# Design review: a minibinder against a viral histone-like protein

The target was a viral histone-like protein from Mycoplasmatota, possibly a single domain of it. Its site combined helices, strands and both chain ends, with nonpolar side chains lying among charged ones.

Target sequence: MNKKELIEQIATKTNLPIKNIELVLNEFFGITADVVKKQGKLVINSFGTFQGVFKPASSSFNPLTKTQITVNAKTTVRFKPSKVLKDFIA

Starting design, an 87-residue minibinder: SVEEAIDLMAEQMSRNFNILLAAREDEDFDVEKEFDEEAIEKLEEMAEELSEERKKVVLAMIGMIFLLVERAKEIKEELKKKKKKNQ

A model of the two together, with the target as the first chain:
């Protein structure tokens, strides 16, 4: 099952137009991104958690090039499947 | 193994959501270069060894991963169009 097939199955089961399913999924991605950028988390029971993870800025020295490298602070996201989802697949 | 499939699925969801985050903030971010197609092919192969019910769940997760990547590409195109109109 790929991207087009997933949307089509949801549309069929809900009797909603494919365009509406795409809109809902795109809004879900956007809201989730906003939540995790604030280092929050989005918990979807029986599915999983999208968690923002803050990585502070760091510096290191490269002895080969004799340069100081700075890695800027950033927030990344981690998805953790719920126990229910993992048990179902297992 | 099933545990390896679950771990790879979670890793790929995380990776591709991070691609989406980067595309929202950096118009020069190369979505296609960062997408790991080989990892998705491996996950698809591992899913073929599962029961039909379990296979459907893993394949739906792969579908969501593709939607994330396609959305990241769309966002970059939307940003380019807005800049062109707002000269």
């Amino acid at each position: 099952m790929n991207k087009k097939e997933l949307i089509e199955q949801i549309a069929t089961k809900t009797n909603l137009p494919i365009k509406n399913i795409e809109l809902v999924l795109n809004e879900f991605f956007g809201i989730t991104a906003d939540v995790v950028k604030k280092q929050g988390k989005l918990v979807i029971n029986s599915f999983g958690t999208f968690q923002g993870v803050f990585k502070p800025a760091s510096s290191s020295f490269n002895p080969l090039t004799k340069t100081q490298i700075t890695v800027n602070a950033k927030t990344t996201v981690r998805f953790k499947p719920s126990k229910v989802l993992k048990d179902f697949i297992a | 193994s099933v545990e390896e499939a679950i771990d790879l699925m979670a890793e790929q969801m995380s990776r591709n959501f991070n691609i989406l985050l980067a595309a929202r903030e950096d118009e020069d971010f190369d979505v296609e270069k960062e997408f790991d197609e080989e990892a998705i092919e491996k996950l698809e192969e591992m899913a073929e060894e599962l029961s039909e019910e379990r296979k459907k769940v893993v394949l739906a997760m792969i579908g969501m991963i593709f939607l994330l990547v396609e959305r990241a590409k769309e966002i970059k195109e939307e940003l380019k169009k807005k800049k062109k109109k707002n000269q």

All structures and binding effects described here were predicted computationally, and none was measured.

The binder met the target through helices 1 and 3. A script chose the mutations, always in the binder, and each variant was built on and compared with the baseline, the best design up to that point.

## The face of helix 1

E25->K reversed the charge of a helix 1 residue that formed a salt bridge with target K37. The predicted verdict was that binding worsened, and the baseline stood. The lysine hydrogen-bonded to the backbone of target T75 instead. Binder E74 gained a salt bridge with target K3, but losing the negative charge beside target K37 probably mattered more.

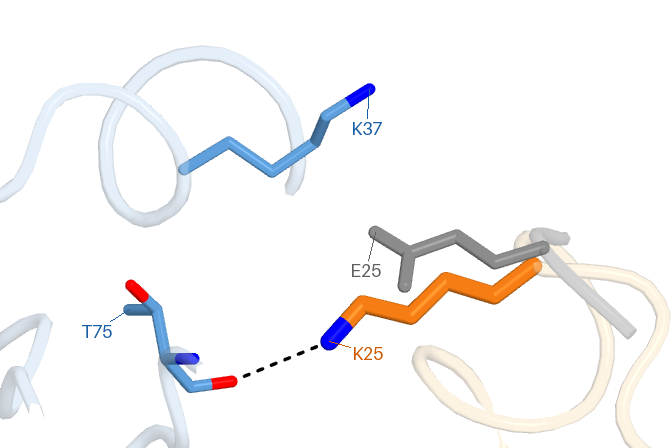
E25->K with target K37 and T75, showing the old side chain in gray, the new one in orange and target residues in blue. Throughout, dashed lines are the polar contacts of just the one model drawn; a bond that most other predictions lack is treated as absent in the text.

F17->Y added a hydroxyl to a helix 1 ring nestled among target F29, T32, A33, F50 and V77. Under this mutation, modelled binding was far worse, and it was dropped. The variant could not be placed reliably on the target. A plausible cause was the cost of burying a polar group in a largely nonpolar pocket.

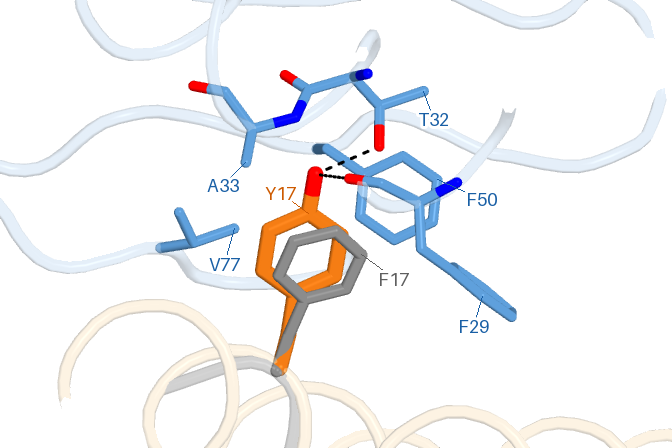
F17->Y among target F29, T32, A33, F50 and V77.

## Helix 3 and the target's termini

V69->P changed a helix 3 residue with no consistent target contact. After the mutation, predicted affinity was about level with the baseline, which was retained. Proline made no consistent contact either, although a few contacts shifted elsewhere. Proline usually strains a helix, and the contacts did not explain why it was tolerated here.

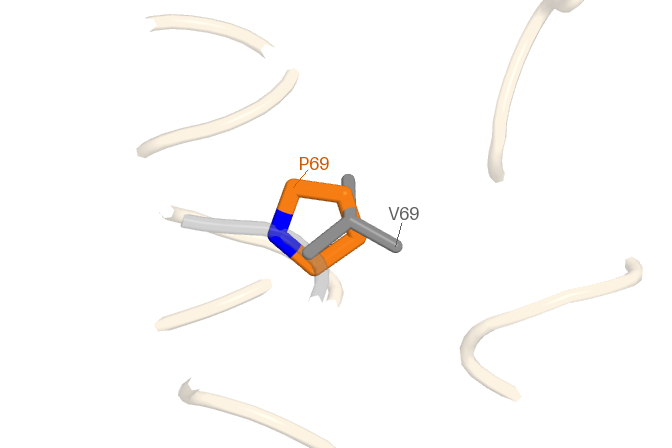
V69->P, with no target residue near enough to be drawn.

E53->I put a branched, nonpolar side chain in place of a helix 3 glutamate that only grazed target F88. The variant was classed as reducing predicted affinity and was set aside. No dependable model of its complex emerged. So faint an original contact did not explain the loss, though glutamate may have helped to stabilize the binder itself.

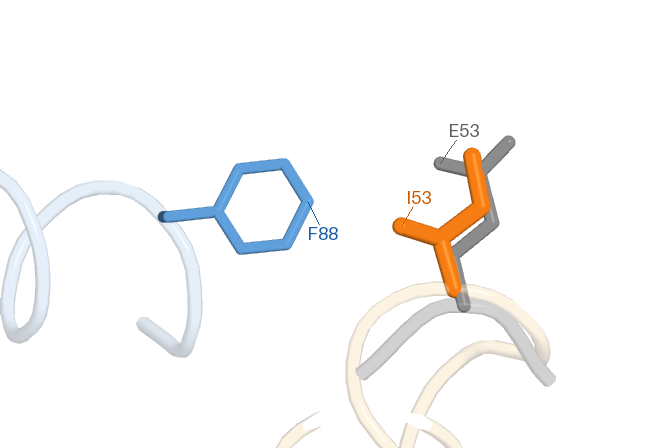
E53->I beside target F88.

R54->P + F66->H altered two parts of helix 3. The arginine had hydrogen-bonded to the backbone of target F88, I89 and A90 and rested against the latter two, while the phenylalanine had lain against target K3. The computed verdict was improved binding, and this variant became the baseline. Binder P54 still touched target I89 without those hydrogen bonds, and H66 only brushed target K3. Binder E53 now settled against target F88. Proline may have suited its place near the start of the helix, but neither mutation was tested alone.

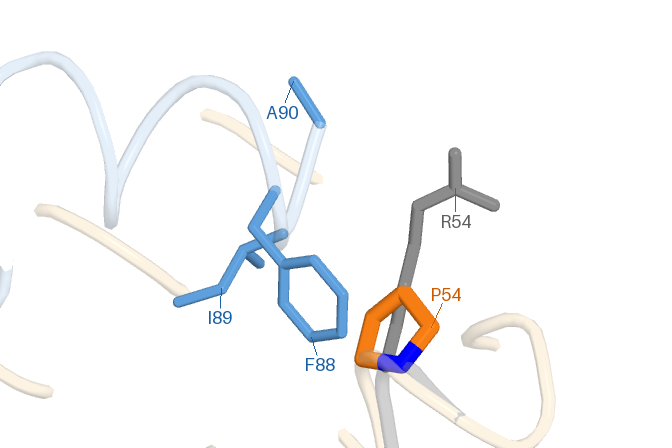
R54->P with target F88, I89 and A90.

## Around target F29 and A33

F17->Y was tried on the new baseline, where the phenylalanine still touched target F29, T32, A33, F50 and V77. Under the mutation, predicted binding was worse, so phenylalanine stayed. Tyrosine kept contact with target T32, F50 and V77 but lost F29 and A33. The hydroxyl probably kept the ring from seating as before, and new contacts elsewhere did not compensate.

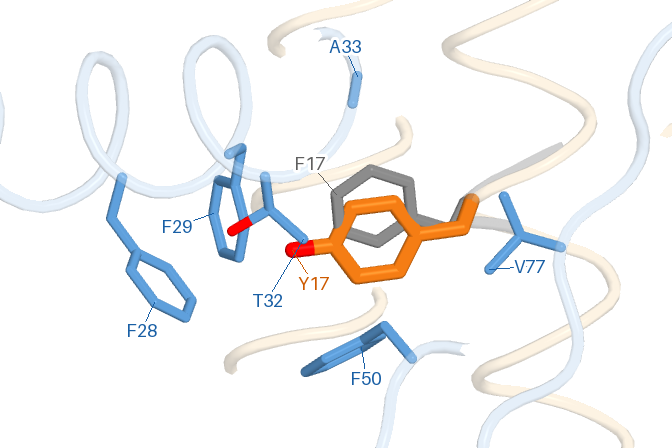
F17->Y with target F28, F29, T32, A33, F50 and V77.

R24->H + E53->S + I62->M spanned both helices. The arginine had touched target A33 and formed a salt bridge with target D34, the glutamate had met target F88, and the isoleucine had skimmed target M1. After these mutations, the binder showed a predicted loss of affinity, and the baseline stood. S53 and M62 preserved their predecessors' contacts, but H24 had no stable partner, and binder L21 lost target A33, V36 and K37. Loosening of this part of helix 1 was a likely cause, although no variant isolated it.

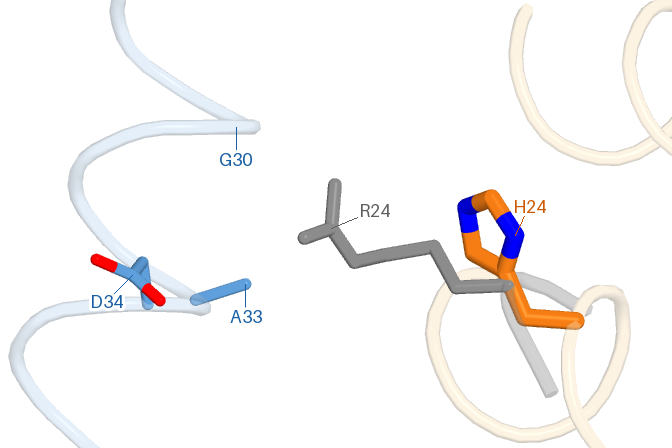
R24->H near target G30, A33 and D34.

L67->M replaced a helix 3 leucine that lay against target K3, I7 and F29. The variant was classed as enhancing predicted affinity and became the baseline. Methionine kept those partners and also reached target L25. Binder H66 gained contact with target N2, while binder R71 lost target F29. The longer, unbranched side chain probably fitted this mostly nonpolar patch more fully.

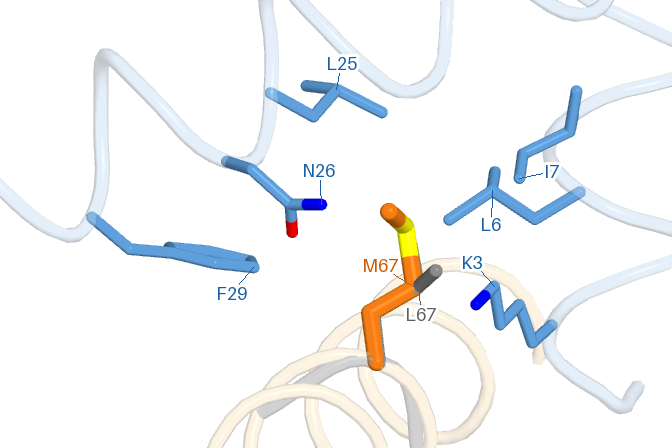
L67->M among target K3, L6, I7, L25, N26 and F29.

F17->D + E25->D changed the phenylalanine in the pocket around target F50 and V77 and shortened the glutamate paired with target K37. The predicted verdict was that binding worsened greatly, and neither mutation was kept. No trustworthy bound arrangement was found. Putting a short, charged side chain in the nonpolar pocket was the likelier cause, since burying a carboxylate strips it of water.

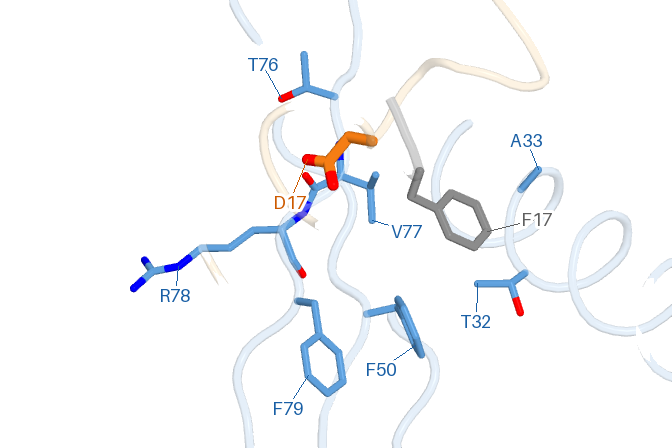
F17->D, laid onto the earlier design's pose, with target T32, A33, F50, V77 and F79 among the residues drawn.

## Near target M1 and the helix 1 pocket

I62->V trimmed a helix 3 side chain that scarcely reached target M1. Under this mutation, modelled binding was essentially unaffected, and the baseline was retained. Valine made the same marginal contact, and binder E44 gained a hydrogen bond to the backbone of target M1. Position 62 seemed to contribute little to the interface.

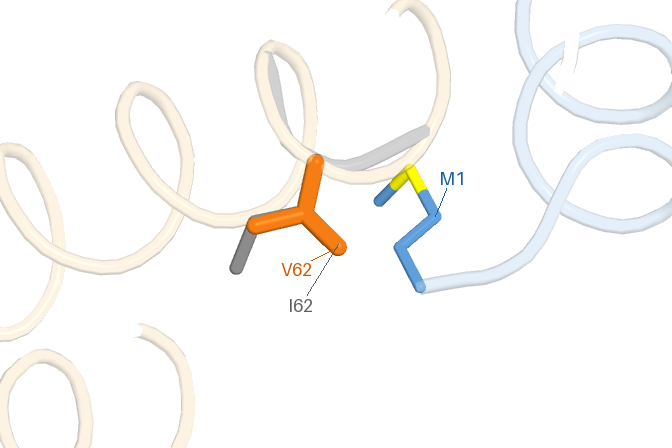
I62->V beside target M1.

A60->S + I62->V paired that trim with a hydroxyl on a helix 3 alanine that lightly touched target M1 and L6. After both mutations, expected affinity roughly matched the baseline, and neither was carried forward. Both contacts stayed faint, and binder E44 again bonded to the backbone of target M1. Serine was probably small enough to leave the packing undisturbed.

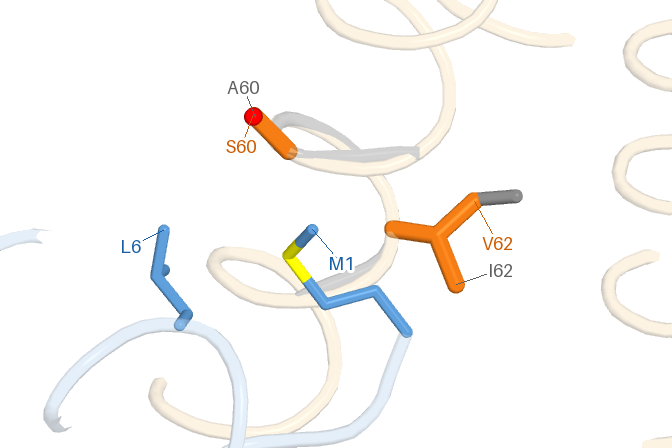
A60->S + I62->V with target M1 and L6.

M9->A + F17->E + M61->T replaced three large nonpolar residues. Binder M9 had touched target I89, binder F17 had filled its pocket, and binder M61 had rested on target F47 and F79. The variant was classed as sharply reducing predicted affinity and was discarded. Its position on the target was uncertain. Lost nonpolar bulk and a charge in the pocket were both plausible causes, and their effects could not be separated.

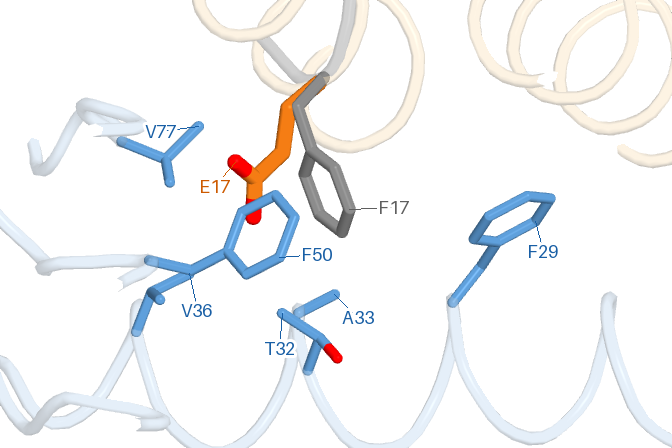
F17->E, laid onto the earlier design's pose, with target F29, T32, A33, V36, F50 and V77.

E53->V + A60->V placed two valines in helix 3, where the glutamate had touched target F88 and the alanine had grazed target M1 and L6. The computed verdict was that binding worsened greatly, leaving the baseline in place. V53 still met target F88 and V60 pressed against target M1, but binder M9 and V58 both lost target I89, and binder L21 lost target T76. Valine branches close to the backbone and favors helices less than either original residue, so one or both mutations may have distorted the fit.

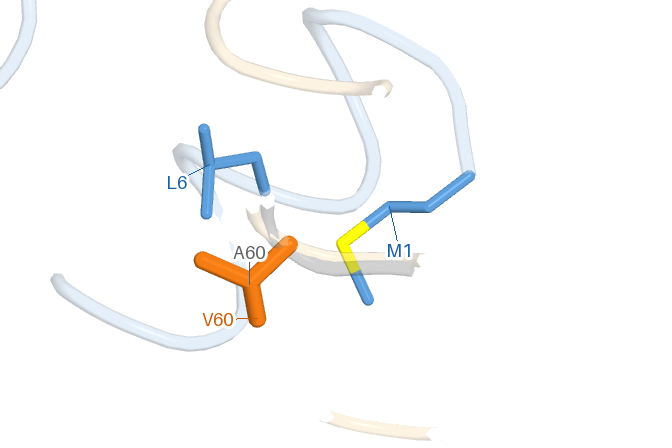
A60->V beside target M1 and L6.

## The charged flanks and the target's strand edge

E25->D, this time alone, shortened the helix 1 side chain paired with target K37. Under the mutation, predicted binding was about the same, and glutamate was retained. Aspartate preserved the salt bridge, suggesting that charge mattered more than length here. This also pointed to F17->D as the main liability in the earlier pair.

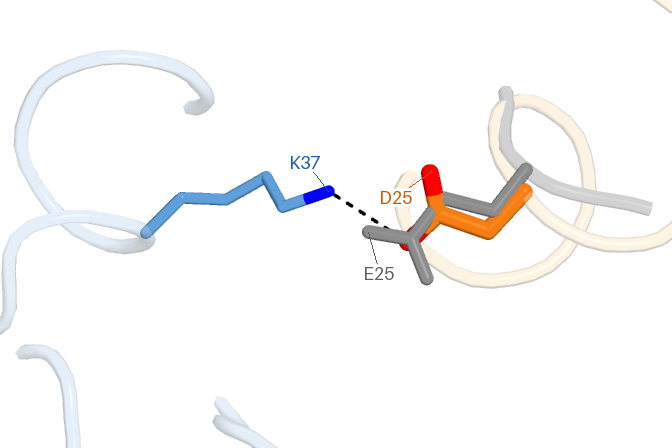
E25->D beside target K37.

V2->A + F17->M + N18->S ran along helix 1. The valine had touched target I89 and A90, and the phenylalanine had occupied the pocket. The asparagine had lain against target T76 and V77, hydrogen-bonding to the latter's backbone. After these mutations, the binder showed a predicted gain in affinity and became the baseline. A2 kept only target A90, M17 kept target T32, A33, F50 and V77 but not F29, and S18 preserved the hydrogen bond. Binder S14 gained contact with target R78, and binder L21 exchanged target V36, T76 and V77 for T75. Smaller or more flexible side chains may have let the helix settle along the strand, but no single mutation could be credited.

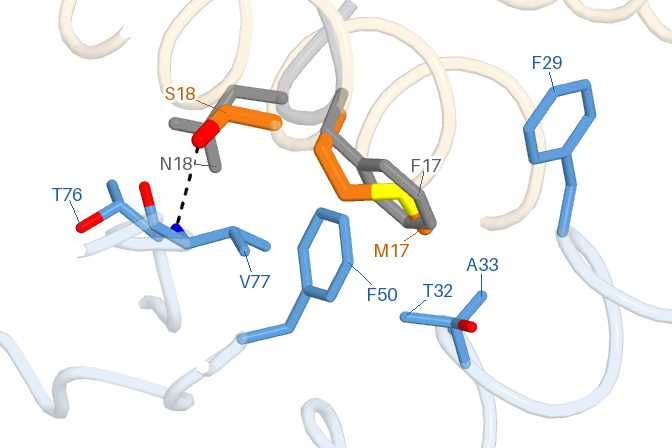
F17->M + N18->S with target F29, T32, A33, F50, T76 and V77.

L59->R + M67->R + E70->L made helix 3 more positive. The leucine had touched target M1, the methionine target K3, I7, L25 and F29, and the glutamate target K3. The variant was classed as roughly neutral for predicted affinity and was not adopted. R67 formed salt bridges with target E5 and E22 while still touching target I7 and F29. R59 had no consistent partner, and L70 only brushed target E5. The new charge pairs may have offset losses that included the backbone hydrogen bond from binder G63 to target M1 and the salt bridge from binder E74 to target K3.

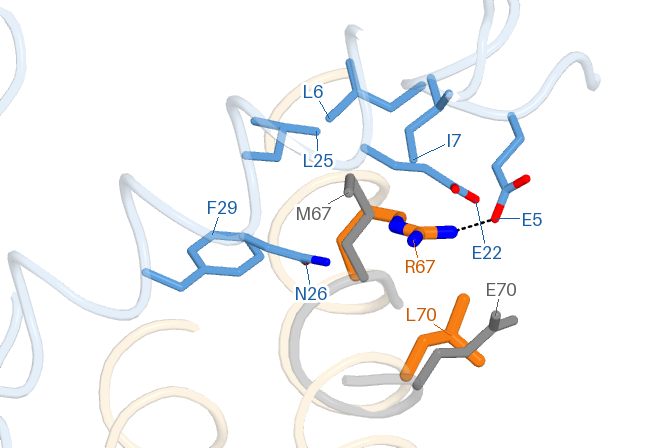
M67->R + E70->L with target E5, L6, I7, E22, L25, N26 and F29.

## The interface as a whole

The best design carried V2->A + F17->M + N18->S + R54->P + F66->H + L67->M. Its predicted binding was far better than that of the starting design, and its interface was modelled with confidence.

Final sequence: SAEEAIDLMAEQMSRNMSILLAAREDEDFDVEKEFDEEAIEKLEEMAEELSEEPKKVVLAMIGMIHMLVERAKEIKEELKKKKKKNQ

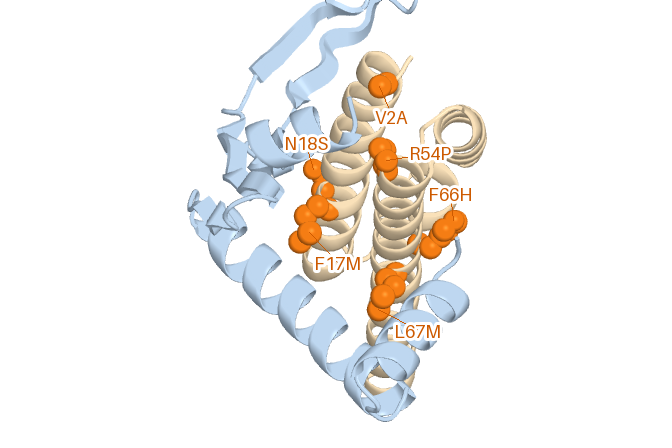
The whole final complex, with the target in pale blue, the binder in pale orange and side chains that differ from the start as orange spheres.

The predictions favored a nonpolar face across both binder helices. Position 17 suited phenylalanine or, alongside other mutations, methionine. Position 67 did best with methionine, and arginine was tolerated in combination, suggesting a preference for a long, flexible side chain. Binder M13, L20, M61, M64 and L68 covered the target's F29, F47, F50 and F79, while binder I6, M9, P54, V57 and V58 surrounded target I89.

Around that core, the favored designs kept an acidic residue at position 25 for target K37, arginine at 24 for target D34, and small polar side chains at 14 and 18 to bond with the target's strand backbone. The predictions argued against tyrosine or an acid at 17 and against lysine at 25. Less firmly, they favored a small residue at 60 and glutamate at 53, since every variant that replaced this glutamate fared worse.